User: The target is a Clostridium helix-turn-helix conjugative transposon-like domain-containing protein, or possibly one domain of it: MLKSAKQELQRVVELAKKGDEKAKENIMLRFKPFVKLYVQAVSPVTRHENDLIKVGMLAVLNAIQSYDINKNNFVEYVEGLIKNSFKHAMEK

The starting binder is a nanobody: DVQLVESGGGLVQPGGSLRLSCAASESIGFLSFMAWYRQGPGEQRELVAVISFYGTTVYADSVKGRFTISRDNAKNMVYLLMSNLRPEDTAVYYCNRDGKTPWGQGTQVTVSS

The two are predicted to dock like this:
């Protein structure tokens, strides 16, 4: 069952890379909780919570396009890009 | 539903260290996040640290550099190593999955001379 869930995610990622809009939405919904928790942890002093959430969600979309199935686990890759996007955004 | 049990709290002097443990009753999904929250007297519960299944971590600024979250997926355990403790760290600490109910009873950490 855990193996089946990983296989299902991989299939959804393949569809999203091919442009399937419902697959993209599915992936974004799966990572939105992580993005929100990240924003909560790093931005208690900023007043632009919604803007930071948008930055993180754009990182999810970019990850779908840039993900290489031969190099990385998709979930680990997305988490890294989200973290990096917030690091970059907070420097500006 | 996954049951989460916190332990390892206690009384410690300022500058001291504690390691909190969180035992999960079953394997946590690879898309789930484990987190430590804390609630001081009369305060709202606040996020302290987050760790993903793959080890990506996020910390609140107030604990960054002093606290380390870690996990052992084979044992269904999550840990919070707290160093250089301050009186302001006094709180009930809760382990949680994905920021969702239910919450456990927590483990009390008291930092006092």
């Amino acid at each position: 069952m855990l193996k089946s869930a990983k296989q299902e995610l991989q299939r959804v990622v393949e569809l999203a890379k091919k442009g399937d809009e419902k697959a993209k939405e599915n992936i974004m919904l799966r990572f939105k909780p992580f993005v929100k928790l990240y924003v909560q942890a790093v931005s208690p002093v900023t007043r632009h919570e919604n803007d930071l959430i948008k930055v993180g969600m754009l990182a999810v979309l970019n990850a779908i396009q840039s993900y290489d199935i031969n190099k990385n686990n998709f979930v680990e890759y997305v988490e890294g890009l989200i973290k990096n996007s917030f690091k970059h955004a907070m420097e500006k | 539903d996954v049951q989460l049990v916190e332990s390892g709290g206690g009384l410690v002097q300022p500058g001291g260290s504690l390691r909190l443990s969180c035992a999960a009753s079953e394997s946590i999904g690879f898309l789930s996040f484990m987190a430590w929250y804390r609630q001081g007297p009369g305060e709202q519960r606040e996020l302290v640290a987050v760790i993903s299944f793959y080890g990506t971590t996020v910390y609140a600024d107030s604990v960054k550099g002093r606290f380390t979250i870690s996990r052992d997926n084979a044992k269904n355990m999550v840990y919070l190593l707290m160093s250089n403790l301050r009186p302001e760290d006094t709180a009930v600490y809760y382990c949680n999955r994905d920021g969702k109910t239910p919450w456990g009873q927590g483990t009390q950490v008291t930092v006092s001379s």

Where do they meet?

Advisor: On a mostly helical site. Numbering is sequential along each chain, with no antibody scheme. In the binder's CDR1, Phe30, Leu31 and Phe33 cover largely hydrophobic target surface, including Leu2, Leu9, Phe34, Leu37 and Val75. CDR2 meets a more polar stretch carrying the target's Asn73, Glu76, Glu79 and Lys83. All structures and binding outcomes here come from computational prediction, and none is measured.

User: The binder's Ser52, in CDR2, hydrogen-bonds to target Glu79. Does Ser52 to Lys favour or disfavour binding?

Advisor: It is predicted to disfavour binding, so the starting design remains the template, the best so far on which each variant is built. No reliable pose emerges. Lysine could in principle pair with glutamate, but may be too long for this spot.

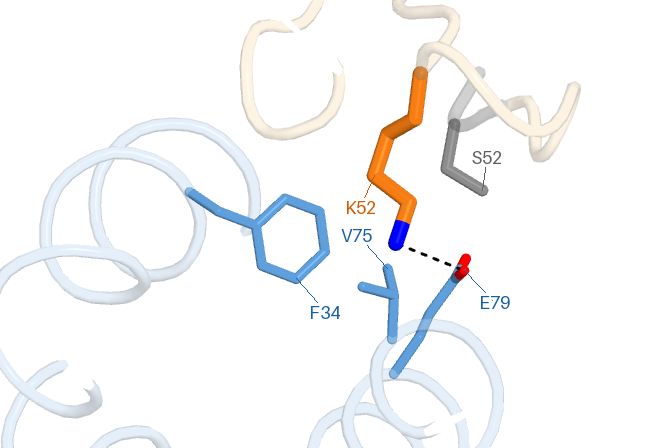
Ser52 to Lys, with the old side chain gray, the new one orange, and target Phe34, Val75 and Glu79 blue. Dashes in these pictures mark polar contacts in a single prediction; some don't hold up in repeat predictions, and the text doesn't count them.

User: Leu31, in the binder's CDR1, rests against target Arg30 and Val75. With Leu31 to Asp, is binding increased, decreased or unchanged?

Advisor: Decreased, in the prediction, and the binder's placement becomes uncertain. Putting a charge beside the target's valine probably costs more than the nearby arginine repays.

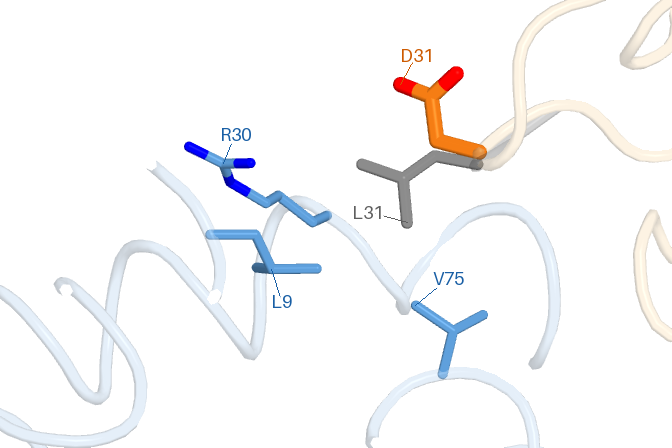
Leu31 to Asp, laid onto the template's pose, with target Leu9, Arg30 and Val75.

User: With Leu31 to Phe at that same contact, would the binder hold on more firmly?

Advisor: No, less firmly, as modelled. There is no dependable pose to inspect, but hydrophobicity alone seems insufficient: a rigid ring may fit worse than branched leucine.

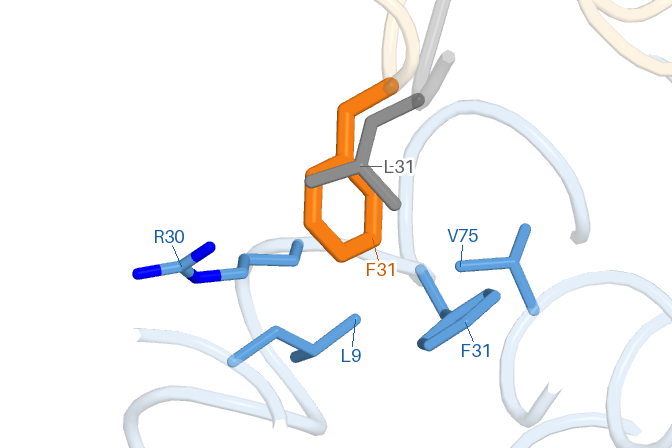
Leu31 to Phe, with target Leu9, Arg30, Phe31 and Val75.

User: The binder's Phe33, also in CDR1, touches target Phe34 and Leu37. Would Phe33 to Val make a stronger or weaker candidate?

Advisor: Much stronger, by prediction, and this variant becomes the template. Valine keeps both contacts and adds target Pro33. Elsewhere, binder Val50, Ser52 and Phe53 gain contacts with target Leu37, Phe34 and Leu2 respectively. Some interactions go, including the backbone hydrogen bond from binder Thr57 to target Lys83. The benefit may come from the whole interface resettling.

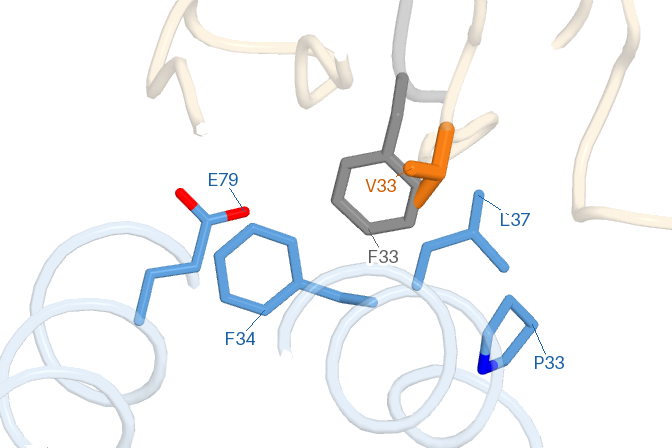
Phe33 to Val, with target Pro33, Phe34, Leu37 and Glu79.

User: Phe30 in CDR1 lies across the target's Leu2, Ala5, Lys6 and Leu9. Does Phe30 to Gln favour or disfavour binding?

Advisor: It disfavours predicted binding. Glutamine retains only target Ala5, and binder Leu31 loses target Val75. A narrow polar side chain seems a poor cover for this greasy helix face.

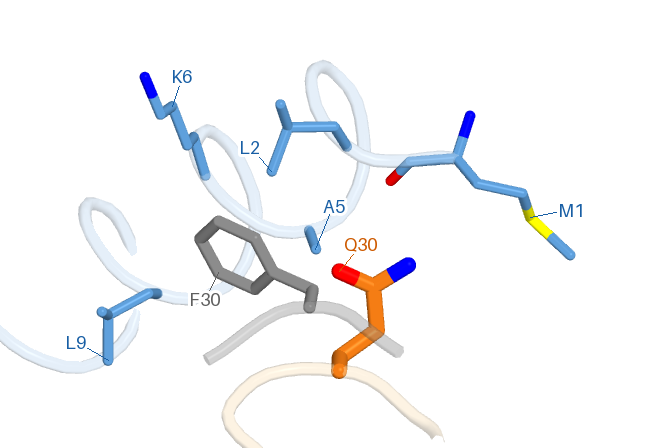
Phe30 to Gln, with target Leu2, Ala5, Lys6 and Leu9.

User: Tyr54 in CDR2 leans on target Val75 and Glu76. How would you classify the effect of Tyr54 to Arg?

Advisor: Predicted binding is greatly decreased, with no well-defined pose. Although the target is acidic here, a positive charge apparently cannot replace the ring's packing.

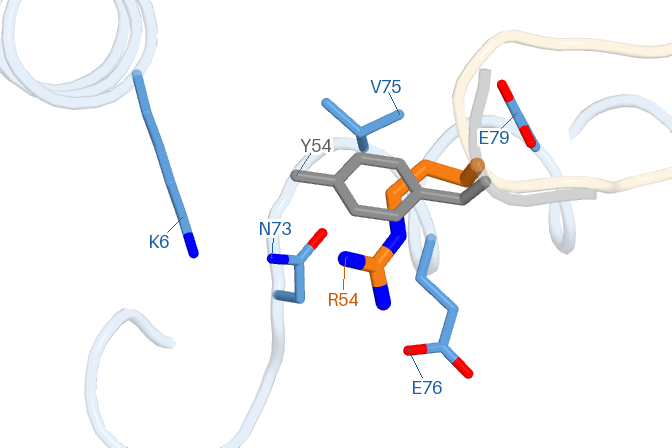
Tyr54 to Arg, with target Lys6, Asn73, Val75, Glu76 and Glu79.

User: Would Tyr54 to Lys, facing those same two residues, give a firmer hold?

Advisor: No, a far looser one is predicted. Lysine still touches target Val75 and Glu76, so the contacts alone do not explain the drop. Perhaps a flexible chain covers them less well than a flat ring.

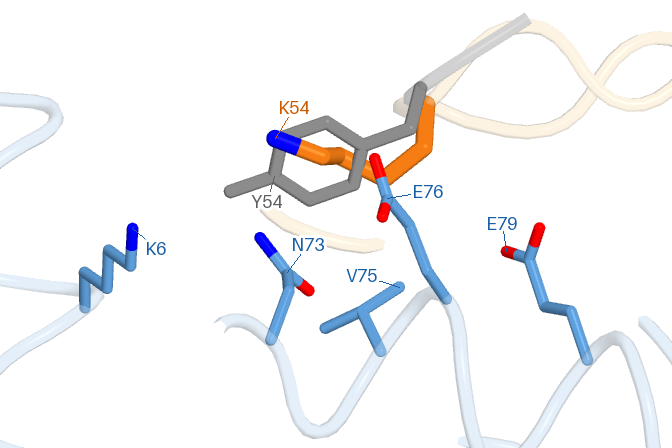
Tyr54 to Lys, with target Lys6, Asn73, Val75, Glu76 and Glu79.

User: Back at the target's Leu2, Ala5, Lys6 and Leu9, would Phe30 to Leu make a stronger or weaker binder?

Advisor: Weaker, the prediction suggests. Leucine finds no consistent contact, and binder Phe53 loses target Leu2. It probably lacks the breadth to span that patch.

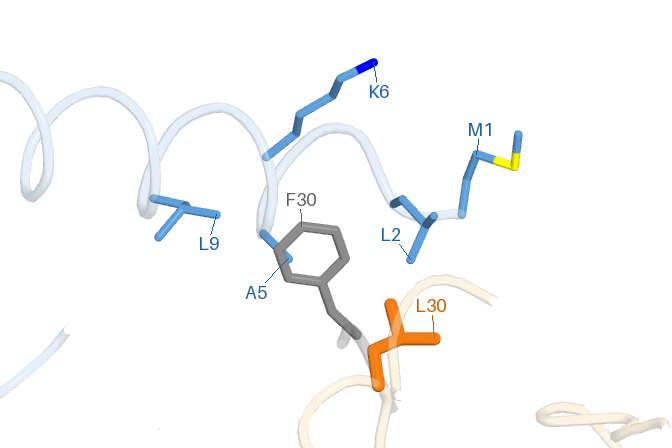
Phe30 to Leu, with target Met1, Leu2, Ala5, Lys6 and Leu9.

User: Gly99 in CDR3 only grazes target Leu37. Does Gly99 to Ile favour or disfavour binding?

Advisor: It strongly disfavours modelled binding, and the complex has no trustworthy arrangement. A branched side chain may crowd the interface or restrict a loop shape that glycine allows.

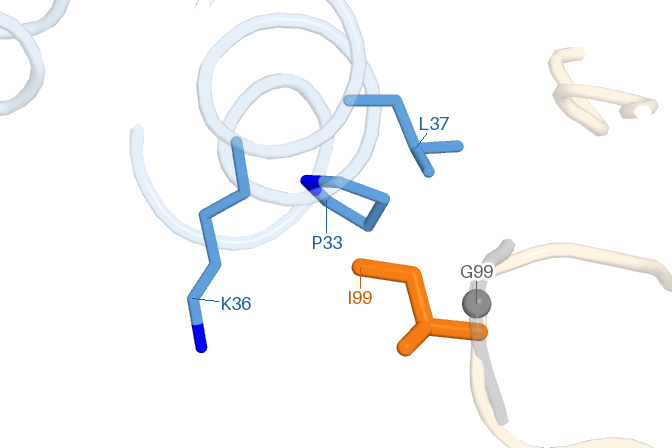
Gly99 to Ile, with target Pro33, Lys36 and Leu37.

User: Thr101, also in CDR3, makes no lasting contact with the target. Does Thr101 to Gly leave binding increased, decreased or unchanged?

Advisor: Increased, as computed, so Gly101 joins Val33 in the template. Glycine makes no stable contact either, leaving the gain unexplained by contacts. Extra backbone freedom might help the loop settle.

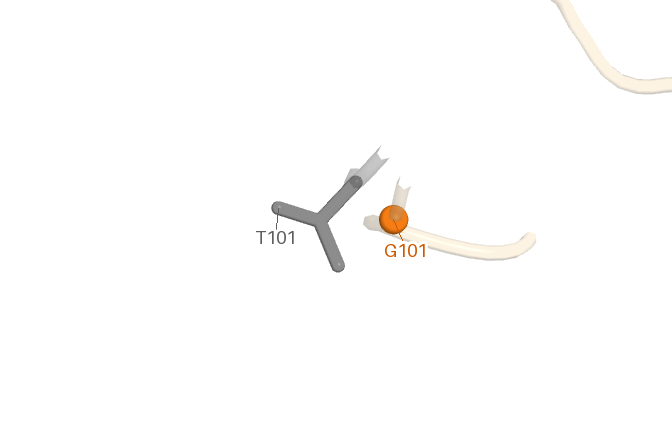
Thr101 to Gly, with no target residue near enough to be drawn.

User: Binder Leu31 still meets target Arg30 and Val75. Would Leu31 to Gln tighten the hold?

Advisor: No, the expected hold is much less firm. Glutamine keeps target Arg30 but loses Val75. Taken with the aspartate and phenylalanine variants, this suggests that both leucine's shape and its hydrophobicity matter.

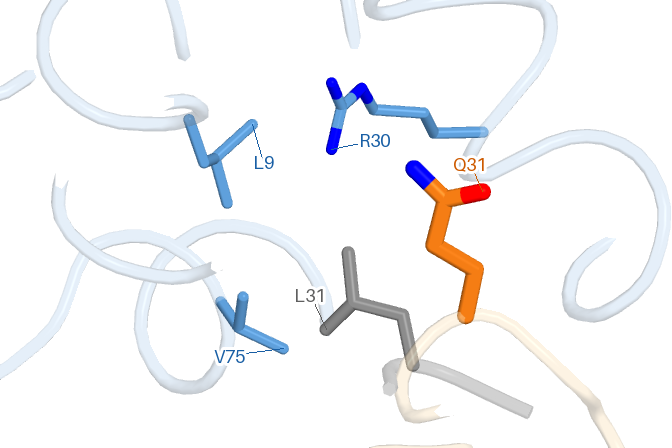
Leu31 to Gln, with target Leu9, Arg30 and Val75.

User: Asp98 in CDR3 sits against target Pro33. Is Asp98 to Asn a stronger or weaker candidate?

Advisor: Neither; it is predicted to be about equivalent, and the template keeps aspartate. The similarly shaped asparagine touches the same proline, so the charge seems unimportant.

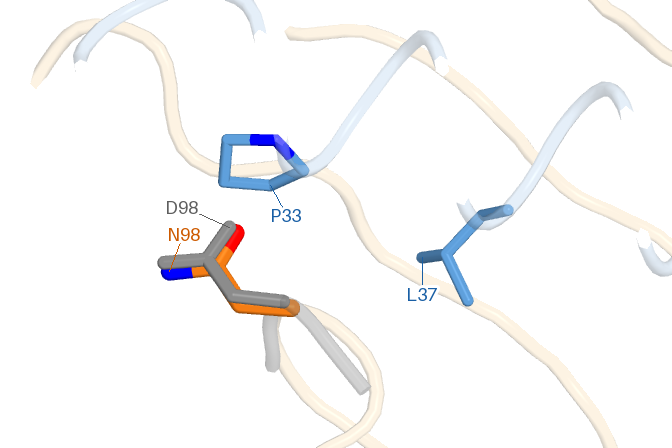
Asp98 to Asn, with target Pro33 and Leu37.

User: On the template carrying Gly101, Phe30 still covers target Leu2, Ala5, Lys6 and Leu9. Does Phe30 to Leu favour or disfavour binding here?

Advisor: It again disfavours binding in the prediction. This time leucine reaches the first three but misses target Leu9, while binder Thr56 loses target Lys83. Phenylalanine's greater reach remains the likely advantage.

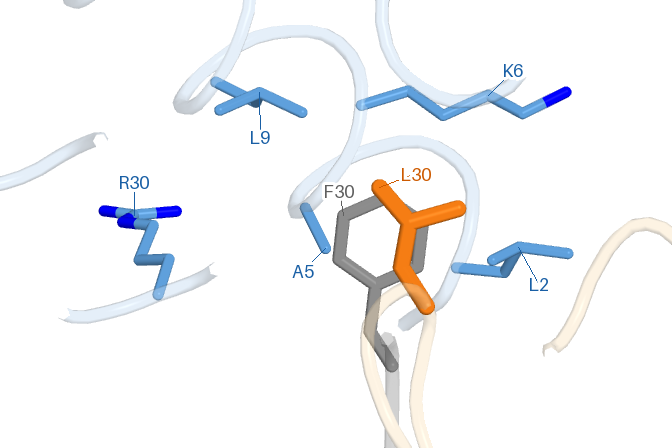
Phe30 to Leu, with target Leu2, Ala5, Lys6, Leu9 and Arg30.

User: The binder's Val33 contacts target Pro33, Phe34 and Leu37. How would you classify Val33 to Trp?

Advisor: Predicted binding is increased, and Trp33 enters the template. It trades target Leu37 for Phe31 and hydrogen-bonds to target Glu79. Binder Phe30, Leu31 and Val50 gain contacts with target Val75, Phe31 and Phe34 respectively, while binder Ser52, Phe53 and Thr56 lose some packing. The indole plausibly suits this spot by offering a broad face to the aromatic residues and an NH to the carboxylate. Valine's earlier gain therefore need not mean that the position requires something small.

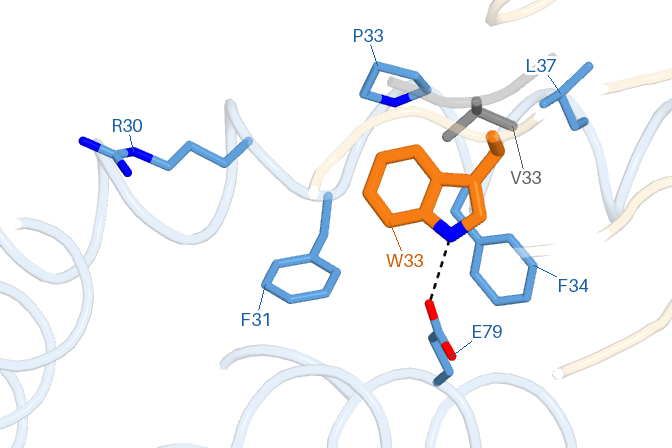
Val33 to Trp, with target Phe31, Pro33, Phe34, Leu37 and Glu79.

User: Binder Tyr54 now touches target Asn73, Val75 and Glu76. With Tyr54 to Glu, would it hold more firmly?

Advisor: No, far less firmly by prediction, with no convincing pose. Repulsion from target Glu76 and Glu79 may contribute, but positive replacements also fare badly, so losing the ring is the likelier common cause.

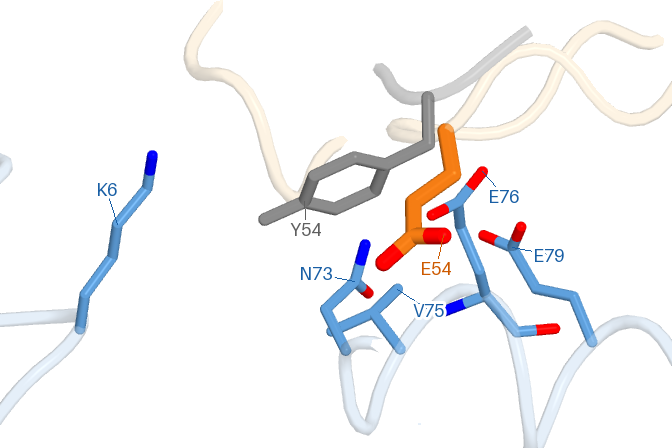
Tyr54 to Glu, laid onto the template's pose, with target Asn73, Val75, Glu76 and Glu79.

User: Binder Ser52 retains its hydrogen bond to target Glu79. Would Ser52 to Gly be stronger or weaker?

Advisor: Neither; modelled binding is about the same, and serine stays. Glycine only brushes Glu79, while binder Tyr54 gains a hydrogen bond to target Lys6. That may compensate, or serine's own bond may be worth little.

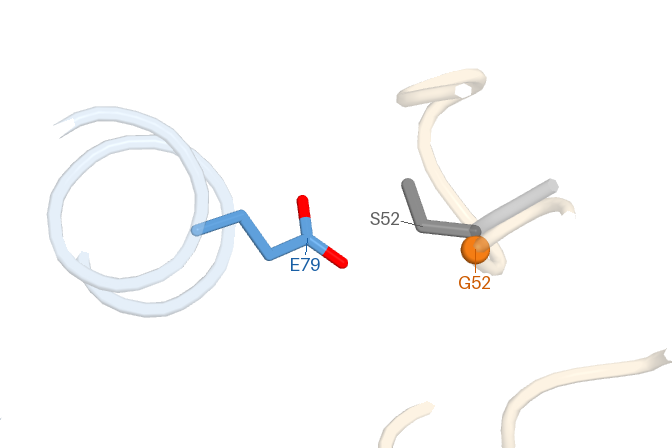
Ser52 to Gly, with target Glu79.

User: Val58 in CDR2 nestles against target Phe34 and Tyr38. Does Val58 to Trp favour or disfavour binding?

Advisor: It is predicted to disfavour binding heavily, and the binder cannot be placed with confidence. The neighbours are aromatic, but probably leave too little room for an indole.

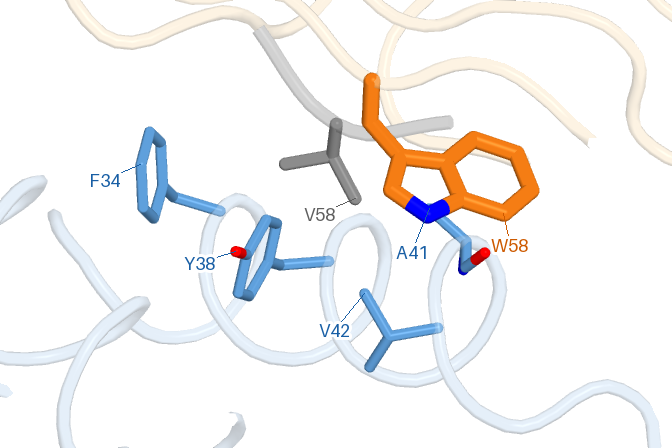
Val58 to Trp, with target Phe34, Tyr38, Ala41 and Val42.

User: With Trp33 and Gly101 in the template, Gly99 still just skims target Leu37. Is binding increased, decreased or unchanged by Gly99 to Ile now?

Advisor: Decreased, as computed. Isoleucine does pack against target Lys36 and Leu37, so added contact is no guarantee of improvement. A cost to the loop's conformation could account for the result on both templates.

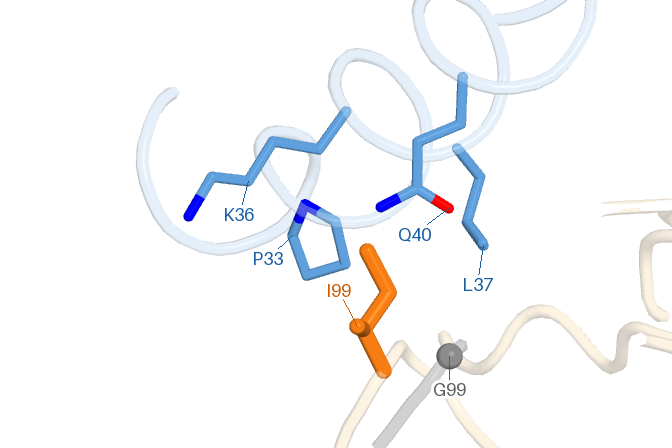
Gly99 to Ile, with target Pro33, Lys36, Leu37 and Gln40.

User: Would Ser52 to Tyr, replacing the serine bonded to target Glu79, give a firmer hold?

Advisor: No, a much weaker hold is predicted, without a settled pose. Tyrosine keeps a hydroxyl but carries it on a bulky ring. Since glycine is tolerated and lysine is not, limited space is the likely reason.

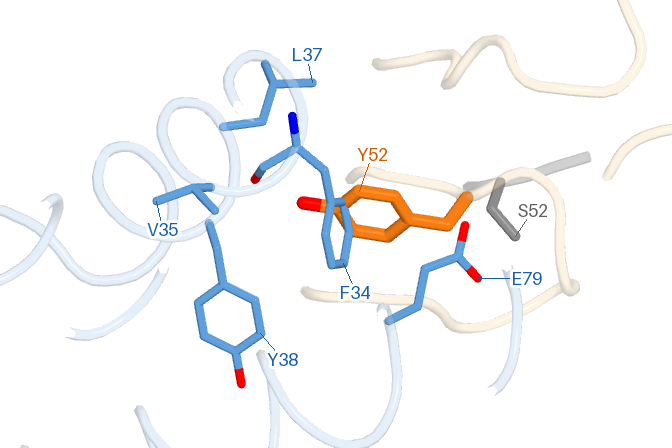
Ser52 to Tyr, laid onto the template's pose, with target Phe34, Leu37, Tyr38 and Glu79.

User: Which design comes out best overall?

Advisor: The one carrying Phe33 to Trp, reached by way of valine, and Thr101 to Gly. It is predicted to bind far better than the start, with a confidently modelled interface.

Its sequence is: DVQLVESGGGLVQPGGSLRLSCAASESIGFLSWMAWYRQGPGEQRELVAVISFYGTTVYADSVKGRFTISRDNAKNMVYLLMSNLRPEDTAVYYCNRDGKGPWGQGTQVTVSS

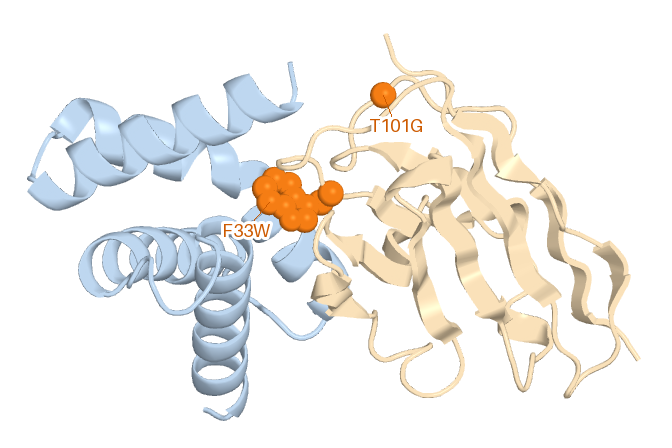
The final complex, with the target pale blue, the binder pale orange, and the changes Phe33 to Trp and Thr101 to Gly as orange spheres.

User: What does this target want from a binder?

Advisor: The predictions favour a closely fitted hydrophobic CDR1. Binder Phe30 spans the target helix from Leu2 to Leu9, and binder Leu31 fits among target Leu9, Arg30, Phe31 and Val75. At binder position 33, tryptophan does best of the residues tried, combining aromatic packing with a hydrogen bond to target Glu79.

In CDR2, they favour a small residue at 52, the tyrosine ring at 54 and compact valine at 58. In CDR3, they favour glycine at 99 and 101, while 98 accepts aspartate or asparagine. Binder Leu47 and Val50 also cover target Leu37, and binder Tyr37, Thr56 and the Thr57 backbone hydrogen-bond to target Gln40, Glu79 and Lys83 respectively, though no variant tests these positions.

The predictions argue against polar replacements at binder positions 30 and 31, exchanging leucine and phenylalanine at either, and adding bulk at 52, 58 or 99. They also argue against trading the ring at 54 for a charge, even one that looks complementary to the target.